The target was peptide methionine sulfoxide reductase from Alphaproteobacteria. The site lay where a helix near its amino terminus met a pair of strands, and the binder was a nanobody of 123 residues.

Target sequence: MTKADELSAFLDILGKLPNGFVRGSYGGSAYGVTIDRSTGCTRLFARELGGRDIVSFNLYRTPVGEVHLRPCEMSSAKVIDFVRGFSADSAGAIPVAE

Starting nanobody: EVQLVESGGGLVQPGGSLRLSCAASGFTISDYFMSWVRQAPGKGLEWIGTIYTMGTTDYNPSLKSLVTISRDNSKNTLYLQMNSLRAEDTATYYCAATKIYLVGDDDDEPDYWGQGTTVTVSS

In silico complex, binder last:
């Protein structure tokens, strides 16, 4: 997989994650992830539940369509790998009452 | 030599449809994020949308209902389908190969732009 394909997958997965809070897993550990989307900006903050890891970045799109990935004091590789490997829990499962 | 050549522009009546093509040579379009951008007379550049390397499309929200971006990798060609055209869609339309800008990445690969094709929407 090329670097461009990794970035394509990253953007596709990120775009499908819900706004607000979602719980899931990455690398066998549970994470809580908060995603906020506004005009031209997506913000992600993830915290390892019961651990010390964090993942944090902003993603910007300019009026001419340029995309800028801005990790918060961590590498681009870390945030790309996190999003590509994150699996959201089925937290919305409907309880079976009958 | 890298080239992007847009075609398919011309005169179209309001309410009409038009399909633009962008033929690429010197590189493989499926390795790049491919974008359509337009410039109306006397205006700045306006992003229309982008198709990513694995095929996902992303659009300017104000244009999303009017346009569709596609590509044919076997022909190394990008397409823009435009529907329900209005006078305000009169512009020069450009295709571009662009990248994601990463903090701390010393990537010197340039963006590539076509010379544009002109669409005129007039009764």
């Amino acid at each position: 997989m090329t670097k461009a394909d990794e970035l394509s997958a990253f953007l596709d997965i990120l775009g499908k994650l819900p706004n607000g809070f979602v719980r899931g897993s990455y690398g066998g550990s549970a994470y809580g992830v908060t995603i906020d989307r506004s005009t031209g900006c997506t913000r992600l903050f993830a915290r390892e539940l019961g651990g010390r890891d964090i993942v944090s970045f902003n993603l910007y799109r300019t009026p001419v369509g340029e995309v800028h990935l801005r990790p918060c004091e961590m590498s681009s590789a870390k945030v790309i790998d996190f999003v590509r490997g994150f699996s959201a829990d089925s937290a919305g499962a409907i309880p079976v009452a009958e | 030599e890298v080239q992007l050549v847009e075609s398919g522009g011309g005169l179209v009546q309001p309410g009409g449809s038009l399909r633009l093509s962008c033929a690429a040579s010197g590189f493989t379009i499926s390795d790049y994020f491919m974008s359509w951008v337009r410039q109306a007379p006397g205006k700045g550049l306006e992003w229309i949308g982008t198709i990513y390397t694995m095929g996902t499309t992303d659009y300017n929200p104000s244009l999303k209902s009017l346009v569709t971006i596609s590509r044919d990798n076997s022909k190394n060609t990008l397409y823009l389908q435009m529907n329900s055209l209005r006078a305000e869609d009169t512009a020069t339309y450009y295709c571009a190969a662009t990248k994601i800008y990463l903090v701390g990445d010393d990537d010197d690969e340039p963006d590539y732009w076509g010379q544009g094709t002109t669409v005129t929407v007039s009764s």

None of these binders was made or tested, so every structure and binding effect here is a prediction. Residues are numbered straight along each chain, without an antibody scheme.

The target's helix offered hydrophobic Leu7 and Leu11 among polar Asp5, Ser8 and Asp12, while its strands carried Arg61, Val67 and Leu69. The nanobody met them with its three binding loops, CDR1, CDR2 and CDR3, and part of its framework. Every swap was made in the nanobody, and each design was built on and compared with the running best, initially the starting sequence.

## Design 1: positions 33 and 103

We began with phenylalanine 33 to methionine and valine 103 to tyrosine. Phe33, in CDR1, lay against the target's Leu7, Ser8 and Leu11, and Val103, in CDR3, against its Arg70 and Pro71. Predicted binding was greatly diminished. No reliable bound structure emerged, so we could only speculate that methionine covered the helix poorly or that tyrosine was too bulky.

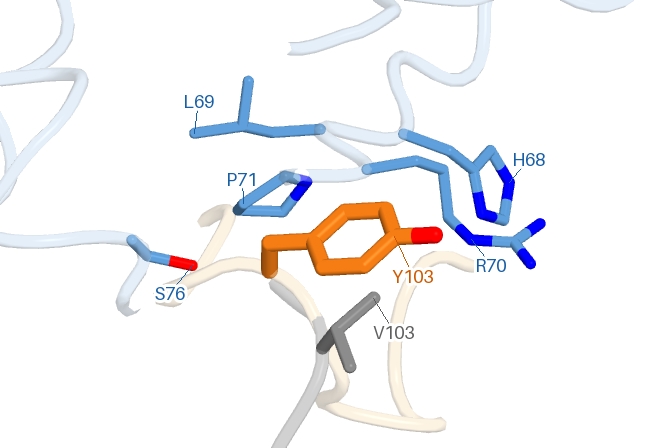
Valine 103 to tyrosine is laid onto the earlier pose, with the old side chain gray, the new one orange, and target residues including Arg70 and Pro71 blue. The close-ups each come from a single predicted structure, whose polar contacts are dashed; a bond that most other predictions lack is treated as absent in the text.

## Design 2: position 100

Next came isoleucine 100 to tyrosine, in CDR3. Ile100 touched a hydrophobic patch formed by the target's Leu7, Leu11 and Val67. With this swap applied, predicted binding was reduced. The new contacts were uncertain, but a large ring may have fitted badly between helix and strand.

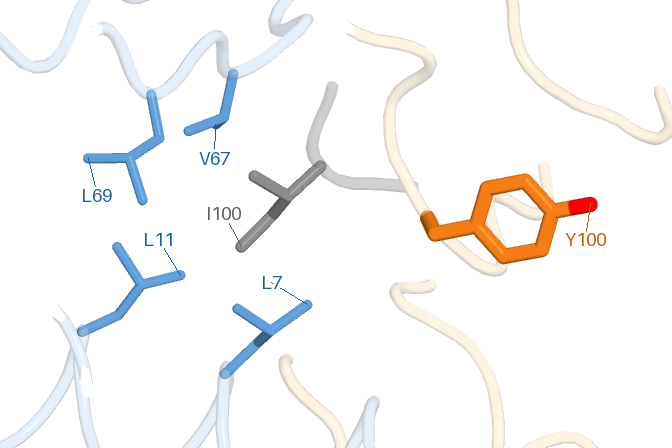
Isoleucine 100 to tyrosine is overlaid on the earlier pose beside target Leu7, Leu11, Val67 and Leu69.

## Design 3: position 54

This design changed methionine 54 to arginine, in CDR2. Met54 rested on the target's Asp5 and Ser8, and its backbone hydrogen-bonded to that serine. If this swap were made, the prediction said, binding would be compromised. The nanobody could not be placed with confidence. Arginine might seem a natural partner for target Asp5, but perhaps an uncharged side chain lay better along the helix.

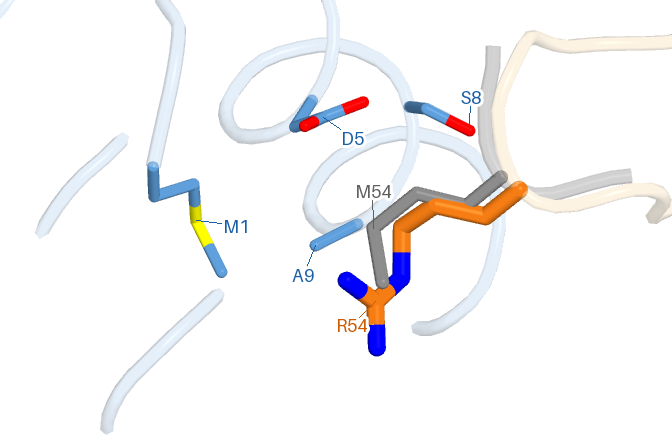
Methionine 54 to arginine is shown with target Asp5, Ser8 and Ala9.

## Design 4: position 52

Also in CDR2 came tyrosine 52 to arginine. Tyr52 pressed against the target's Ser8 and Leu11 and hydrogen-bonded to its Arg61. With arginine, the nanobody was expected to bind far less avidly. There was no dependable structure to inspect, though arginine's broad guanidinium group may have been hard to accommodate near the target's own arginine.

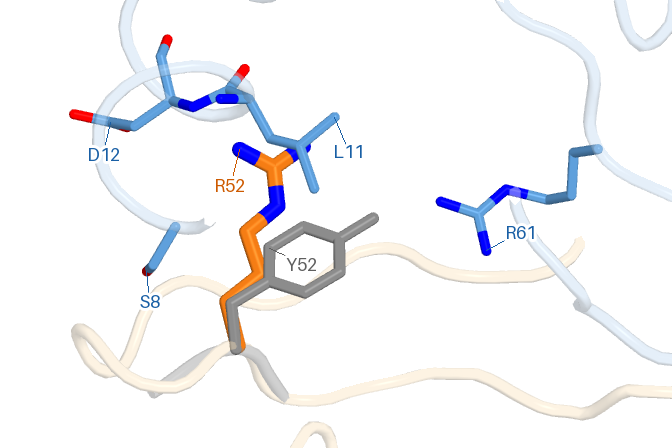
Tyrosine 52 to arginine is laid onto the earlier pose near target Ser8, Leu11, Asp12 and Arg61.

## Design 5: positions 52 and 101

Tyrosine 52 to asparagine was paired with tyrosine 101 to asparagine. While Tyr52 faced the helix, Tyr101 in CDR3 lay over the target's Glu66 and His68 and made backbone hydrogen bonds with its Val67 and Leu69. There was reason to expect much weaker binding. The geometry stayed unresolved. Trading two rings for short amides probably removed packing surface, though we could not divide the blame.

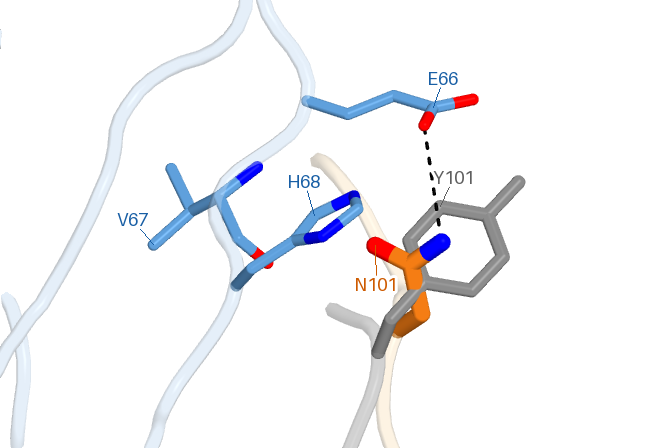
Tyrosine 101 to asparagine is shown with target Glu66, Val67 and His68.

## Design 6: position 99

The next swap was lysine 99 to serine, at a CDR3 residue that only grazed the target's Val67. With that change, the complex was predicted to form much less readily. No trustworthy arrangement was found, and so slight an original contact did not explain the loss.

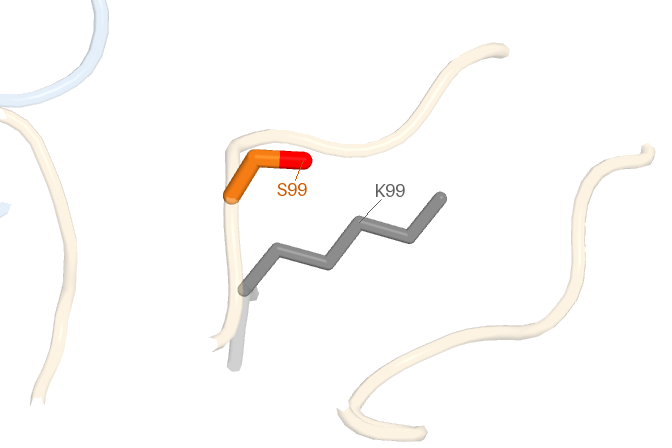
Lysine 99 to serine is overlaid on the earlier pose, with no target residue near enough to draw.

## Design 7: positions 100 and 105

Here we examined isoleucine 100 to arginine with aspartate 105 to glutamate. Ile100 sat on the hydrophobic patch, and Asp105, further along CDR3, formed a salt bridge with the target's Lys3. Computed binding was sharply diminished, and the new contacts could not be established. Burying a charge among leucines was a plausible cause, although the longer acid may have contributed.

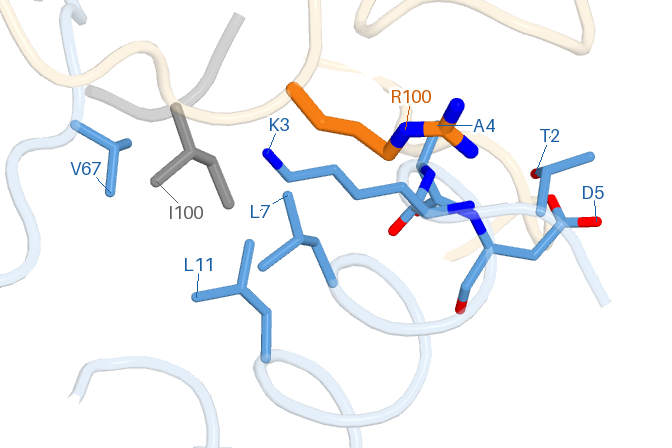
Isoleucine 100 to arginine is laid onto the earlier pose near target Leu7, Leu11 and Val67.

## Design 8: positions 54 and 56

Methionine 54 to arginine returned alongside threonine 56 to tyrosine. Met54 touched the target's Asp5 and Ser8, and its CDR2 neighbor Thr56 hydrogen-bonded to target Asp12. With both applied, predicted binding was greatly reduced, and the docking was uncertain. Since arginine alone had cost less, tyrosine probably added harm, perhaps by putting its hydroxyl beyond reach of that bond.

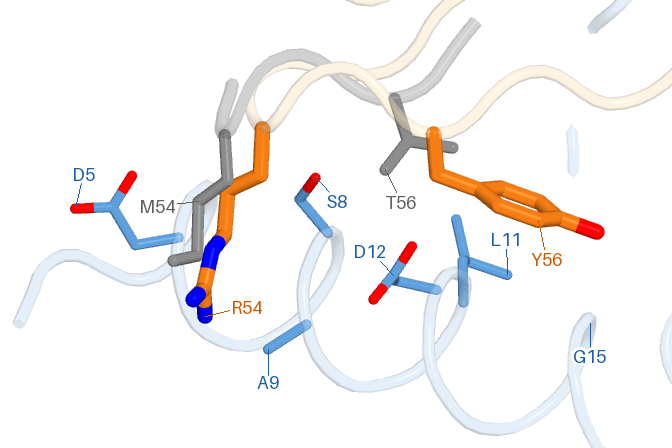
Methionine 54 to arginine and threonine 56 to tyrosine appear with target Asp5, Ser8 and Asp12.

## Design 9: positions 54 and 56

Then came methionine 54 to glycine and threonine 56 to glycine, removing the side chains that met the target's Asp5, Ser8 and Asp12. If these swaps were made, binding would be expected to suffer. No clear binding mode emerged. Glycines could have both given up those contacts and loosened the loop.

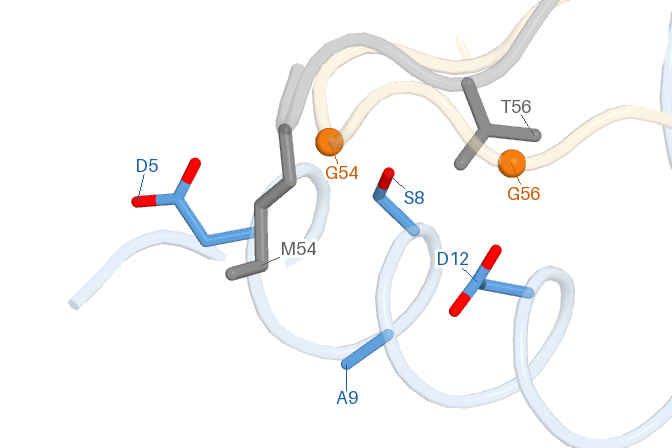
Methionine 54 to glycine and threonine 56 to glycine appear with target Asp5, Ser8, Ala9 and Asp12.

## Design 10: positions 52 and 54

This design combined tyrosine 52 to arginine with methionine 54 to leucine. Both old residues touched target Ser8, with the tyrosine also reaching target Leu11 and Arg61. With this pair, the modelled nanobody bound far less avidly. Its placement was unreliable, and because the arginine alone had done similar damage, we learned little about leucine.

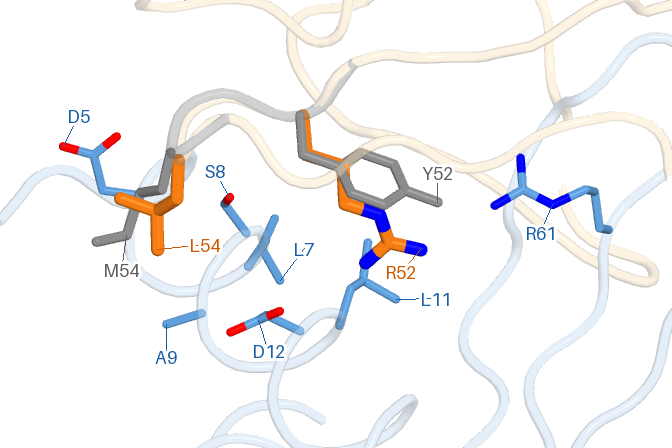
Methionine 54 to leucine and tyrosine 52 to arginine are overlaid on the earlier pose near target Asp5, Ser8, Leu11 and Arg61.

## Design 11: positions 54 and 100

Methionine 54 to leucine now came with isoleucine 100 to valine. Met54 lay on the target's Asp5 and Ser8, and Ile100 on its Leu7, Leu11 and Val67. There was reason to expect stronger binding, and this became the running best.

Leu54 kept methionine's contacts, including the backbone hydrogen bond, while Val100 held target Leu7 and Val67 but let go of Leu11. Leucine, being less flexible, may have cost less to fix in place, or valine may have fitted more easily. Neither swap could be credited alone.

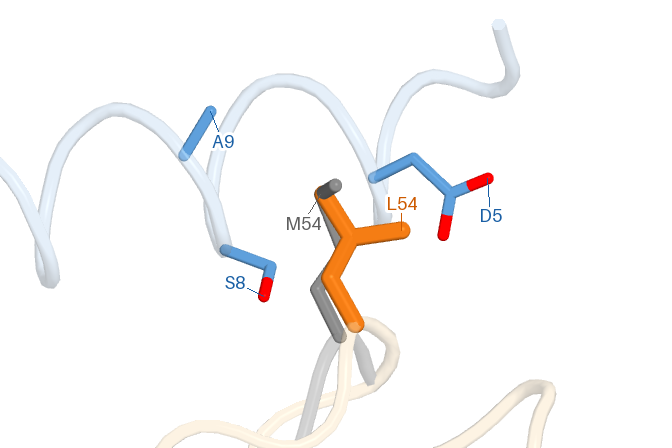
Methionine 54 to leucine is shown with target Asp5, Ser8 and Ala9.

## Design 12: position 104

On that background came glycine 104 to aspartate, at a CDR3 position with no lasting target contact. With this change, the complex was predicted to form more readily, and the swap joined the running best.

Asp104 settled against the target's Ser76 and hydrogen-bonded to both its side chain and its backbone. A carboxylate can accept bonds from a hydroxyl and an amide together, so it probably gave the loop an extra anchor.

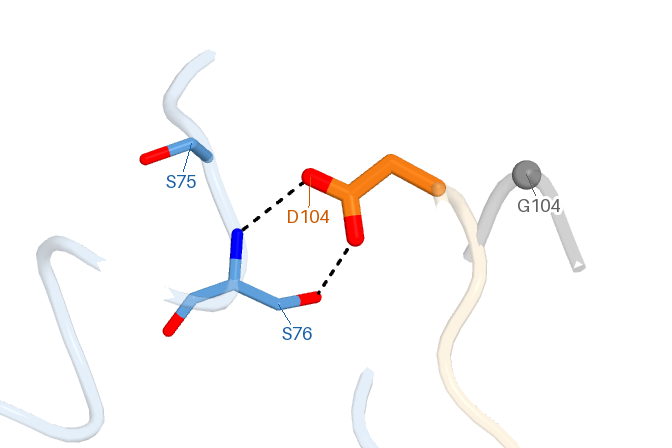
Glycine 104 to aspartate is shown with target Ser75 and Ser76.

## Design 13: positions 58 and 102

Here we examined aspartate 58 to glutamate with leucine 102 to isoleucine. Asp58, in CDR2, formed a salt bridge with the target's Arg61, and Leu102, in CDR3, touched its Leu69 and Ser76. Predicted binding was greatly diminished.

Glu58 kept the bridge, while Ile102 kept target Leu69 but traded Ser76 for Leu7. The nanobody's Val103 gained a backbone hydrogen bond to target Leu69 but lost touch with Pro71, and the nanobody's Trp113 left target Val64. These conservative swaps may have shifted how the binder sat.

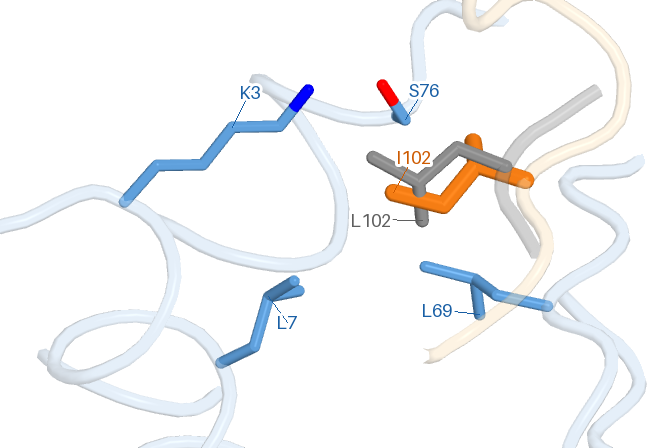
Leucine 102 to isoleucine is shown with target Lys3, Leu7, Leu69 and Ser76.

## Design 14: positions 102 and 104

Next were leucine 102 to phenylalanine and aspartate 104 to serine. Leu102 rested on the target's Leu69 and Ser76, and Asp104 hydrogen-bonded to the latter. With both applied, computed binding fell steeply, leaving no convincing complex. The ring may have crowded the site, or the shorter serine may have lost the anchor.

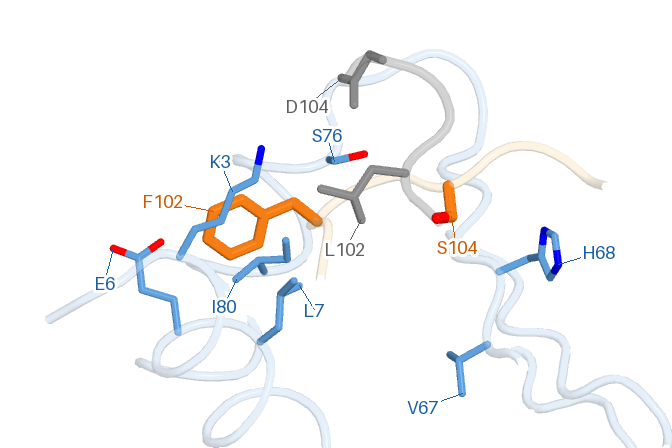
Leucine 102 to phenylalanine and aspartate 104 to serine are laid onto the earlier pose near target Leu7, Val67 and Ser76.

## Design 15: positions 33 and 104

Phenylalanine 33 to leucine was paired with aspartate 104 to tyrosine. Phe33 covered the target's Leu7, Ser8 and Leu11, while Asp104 held its Ser76. If these swaps were made, binding would be severely compromised, according to the prediction. The new contacts were unclear, and losing either the flat ring or the carboxylate could have been responsible.

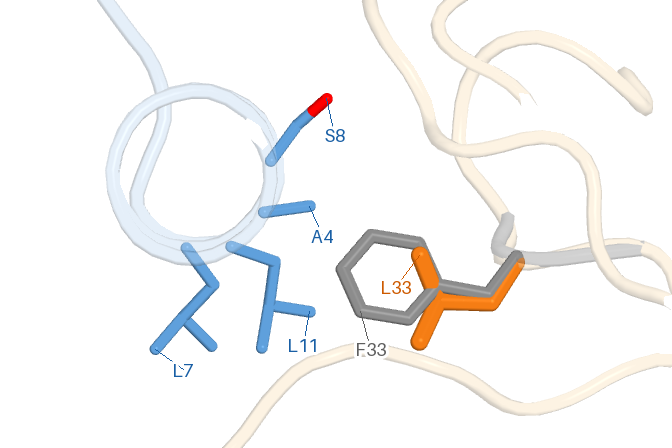
Phenylalanine 33 to leucine is overlaid on the earlier pose beside target Ala4, Leu7, Ser8 and Leu11.

## Design 16: positions 52 and 98

This design combined tyrosine 52 to lysine with threonine 98 to valine. Tyr52 touched the target's Ser8, Leu11 and Arg61, whereas Thr98, in CDR3, made no consistent target contact. With this pair, the nanobody was expected to bind more avidly, and it became the running best.

Lys52 still lay against target Ser8 and Leu11, but exchanged the hydrogen bond to Arg61 for a salt bridge with Asp12. Its slender chain may have delivered a charge where arginine fitted poorly. Val98 stayed off the target, though it could have helped indirectly. The nanobody's Val103 gained a backbone bond to target Leu69 and its Trp113 left target Val64, but both had also happened in design 13, so they did not explain the gain.

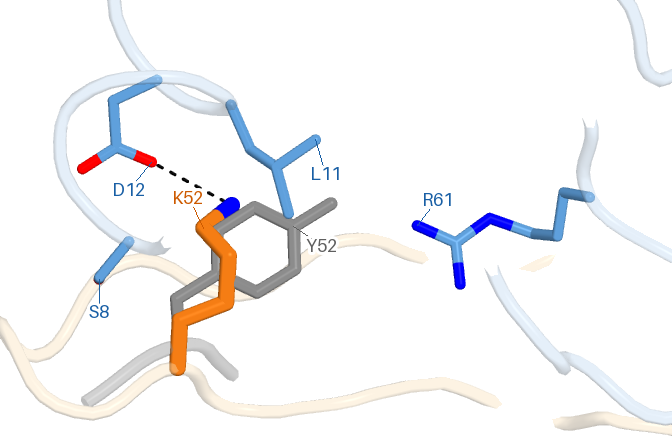
Tyrosine 52 to lysine is shown with target Ser8, Leu11, Asp12 and Arg61.

## What the predictions favored

Design 16 was the best overall, carrying Lys52, Leu54, Val98, Val100 and Asp104. Its interface was modelled with confidence, and its predicted binding was far better than that of the start.

Final nanobody: EVQLVESGGGLVQPGGSLRLSCAASGFTISDYFMSWVRQAPGKGLEWIGTIKTLGTTDYNPSLKSLVTISRDNSKNTLYLQMNSLRAEDTATYYCAAVKVYLVDDDDDEPDYWGQGTTVTVSS

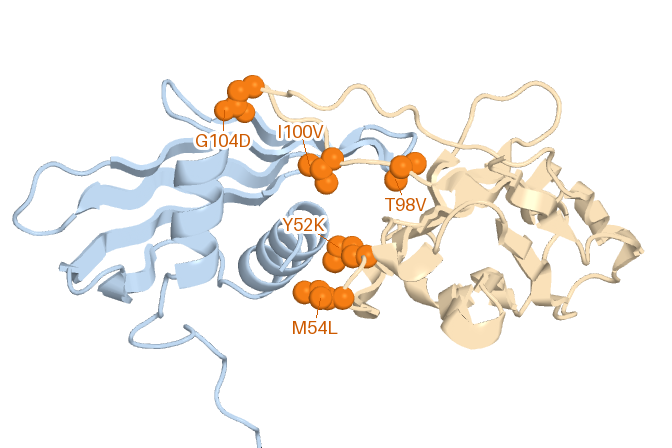
The whole final complex shows the target in pale blue, the binder in pale orange, and the side chains that differ from the start as orange spheres.

Along the target's helix, the predictions favored hydrophobic cover with polar partners around it. That meant the binder's Phe33 and a compact Val100 over the target's leucines, an uncharged Leu54 beside target Ser8, and Lys52 and Thr56 engaging target Asp12. Along the strands, the best design kept the binder's Asp58 paired with target Arg61, framework Leu45 and Trp47 against target Val64, and a CDR3 stretch of Tyr101, Leu102 and Val103 held by backbone hydrogen bonds. The clearest single gain was a short acid at binder position 104, facing target Ser76.

In the binder, the predictions disfavored arginine at 52 or 54, tyrosine at 100 and serine at 99. With less certainty, because the swaps came in pairs, they also argued against a charge at 100 and against replacing Phe33, Thr56, Asp58 or the residues from Tyr101 to Asp104.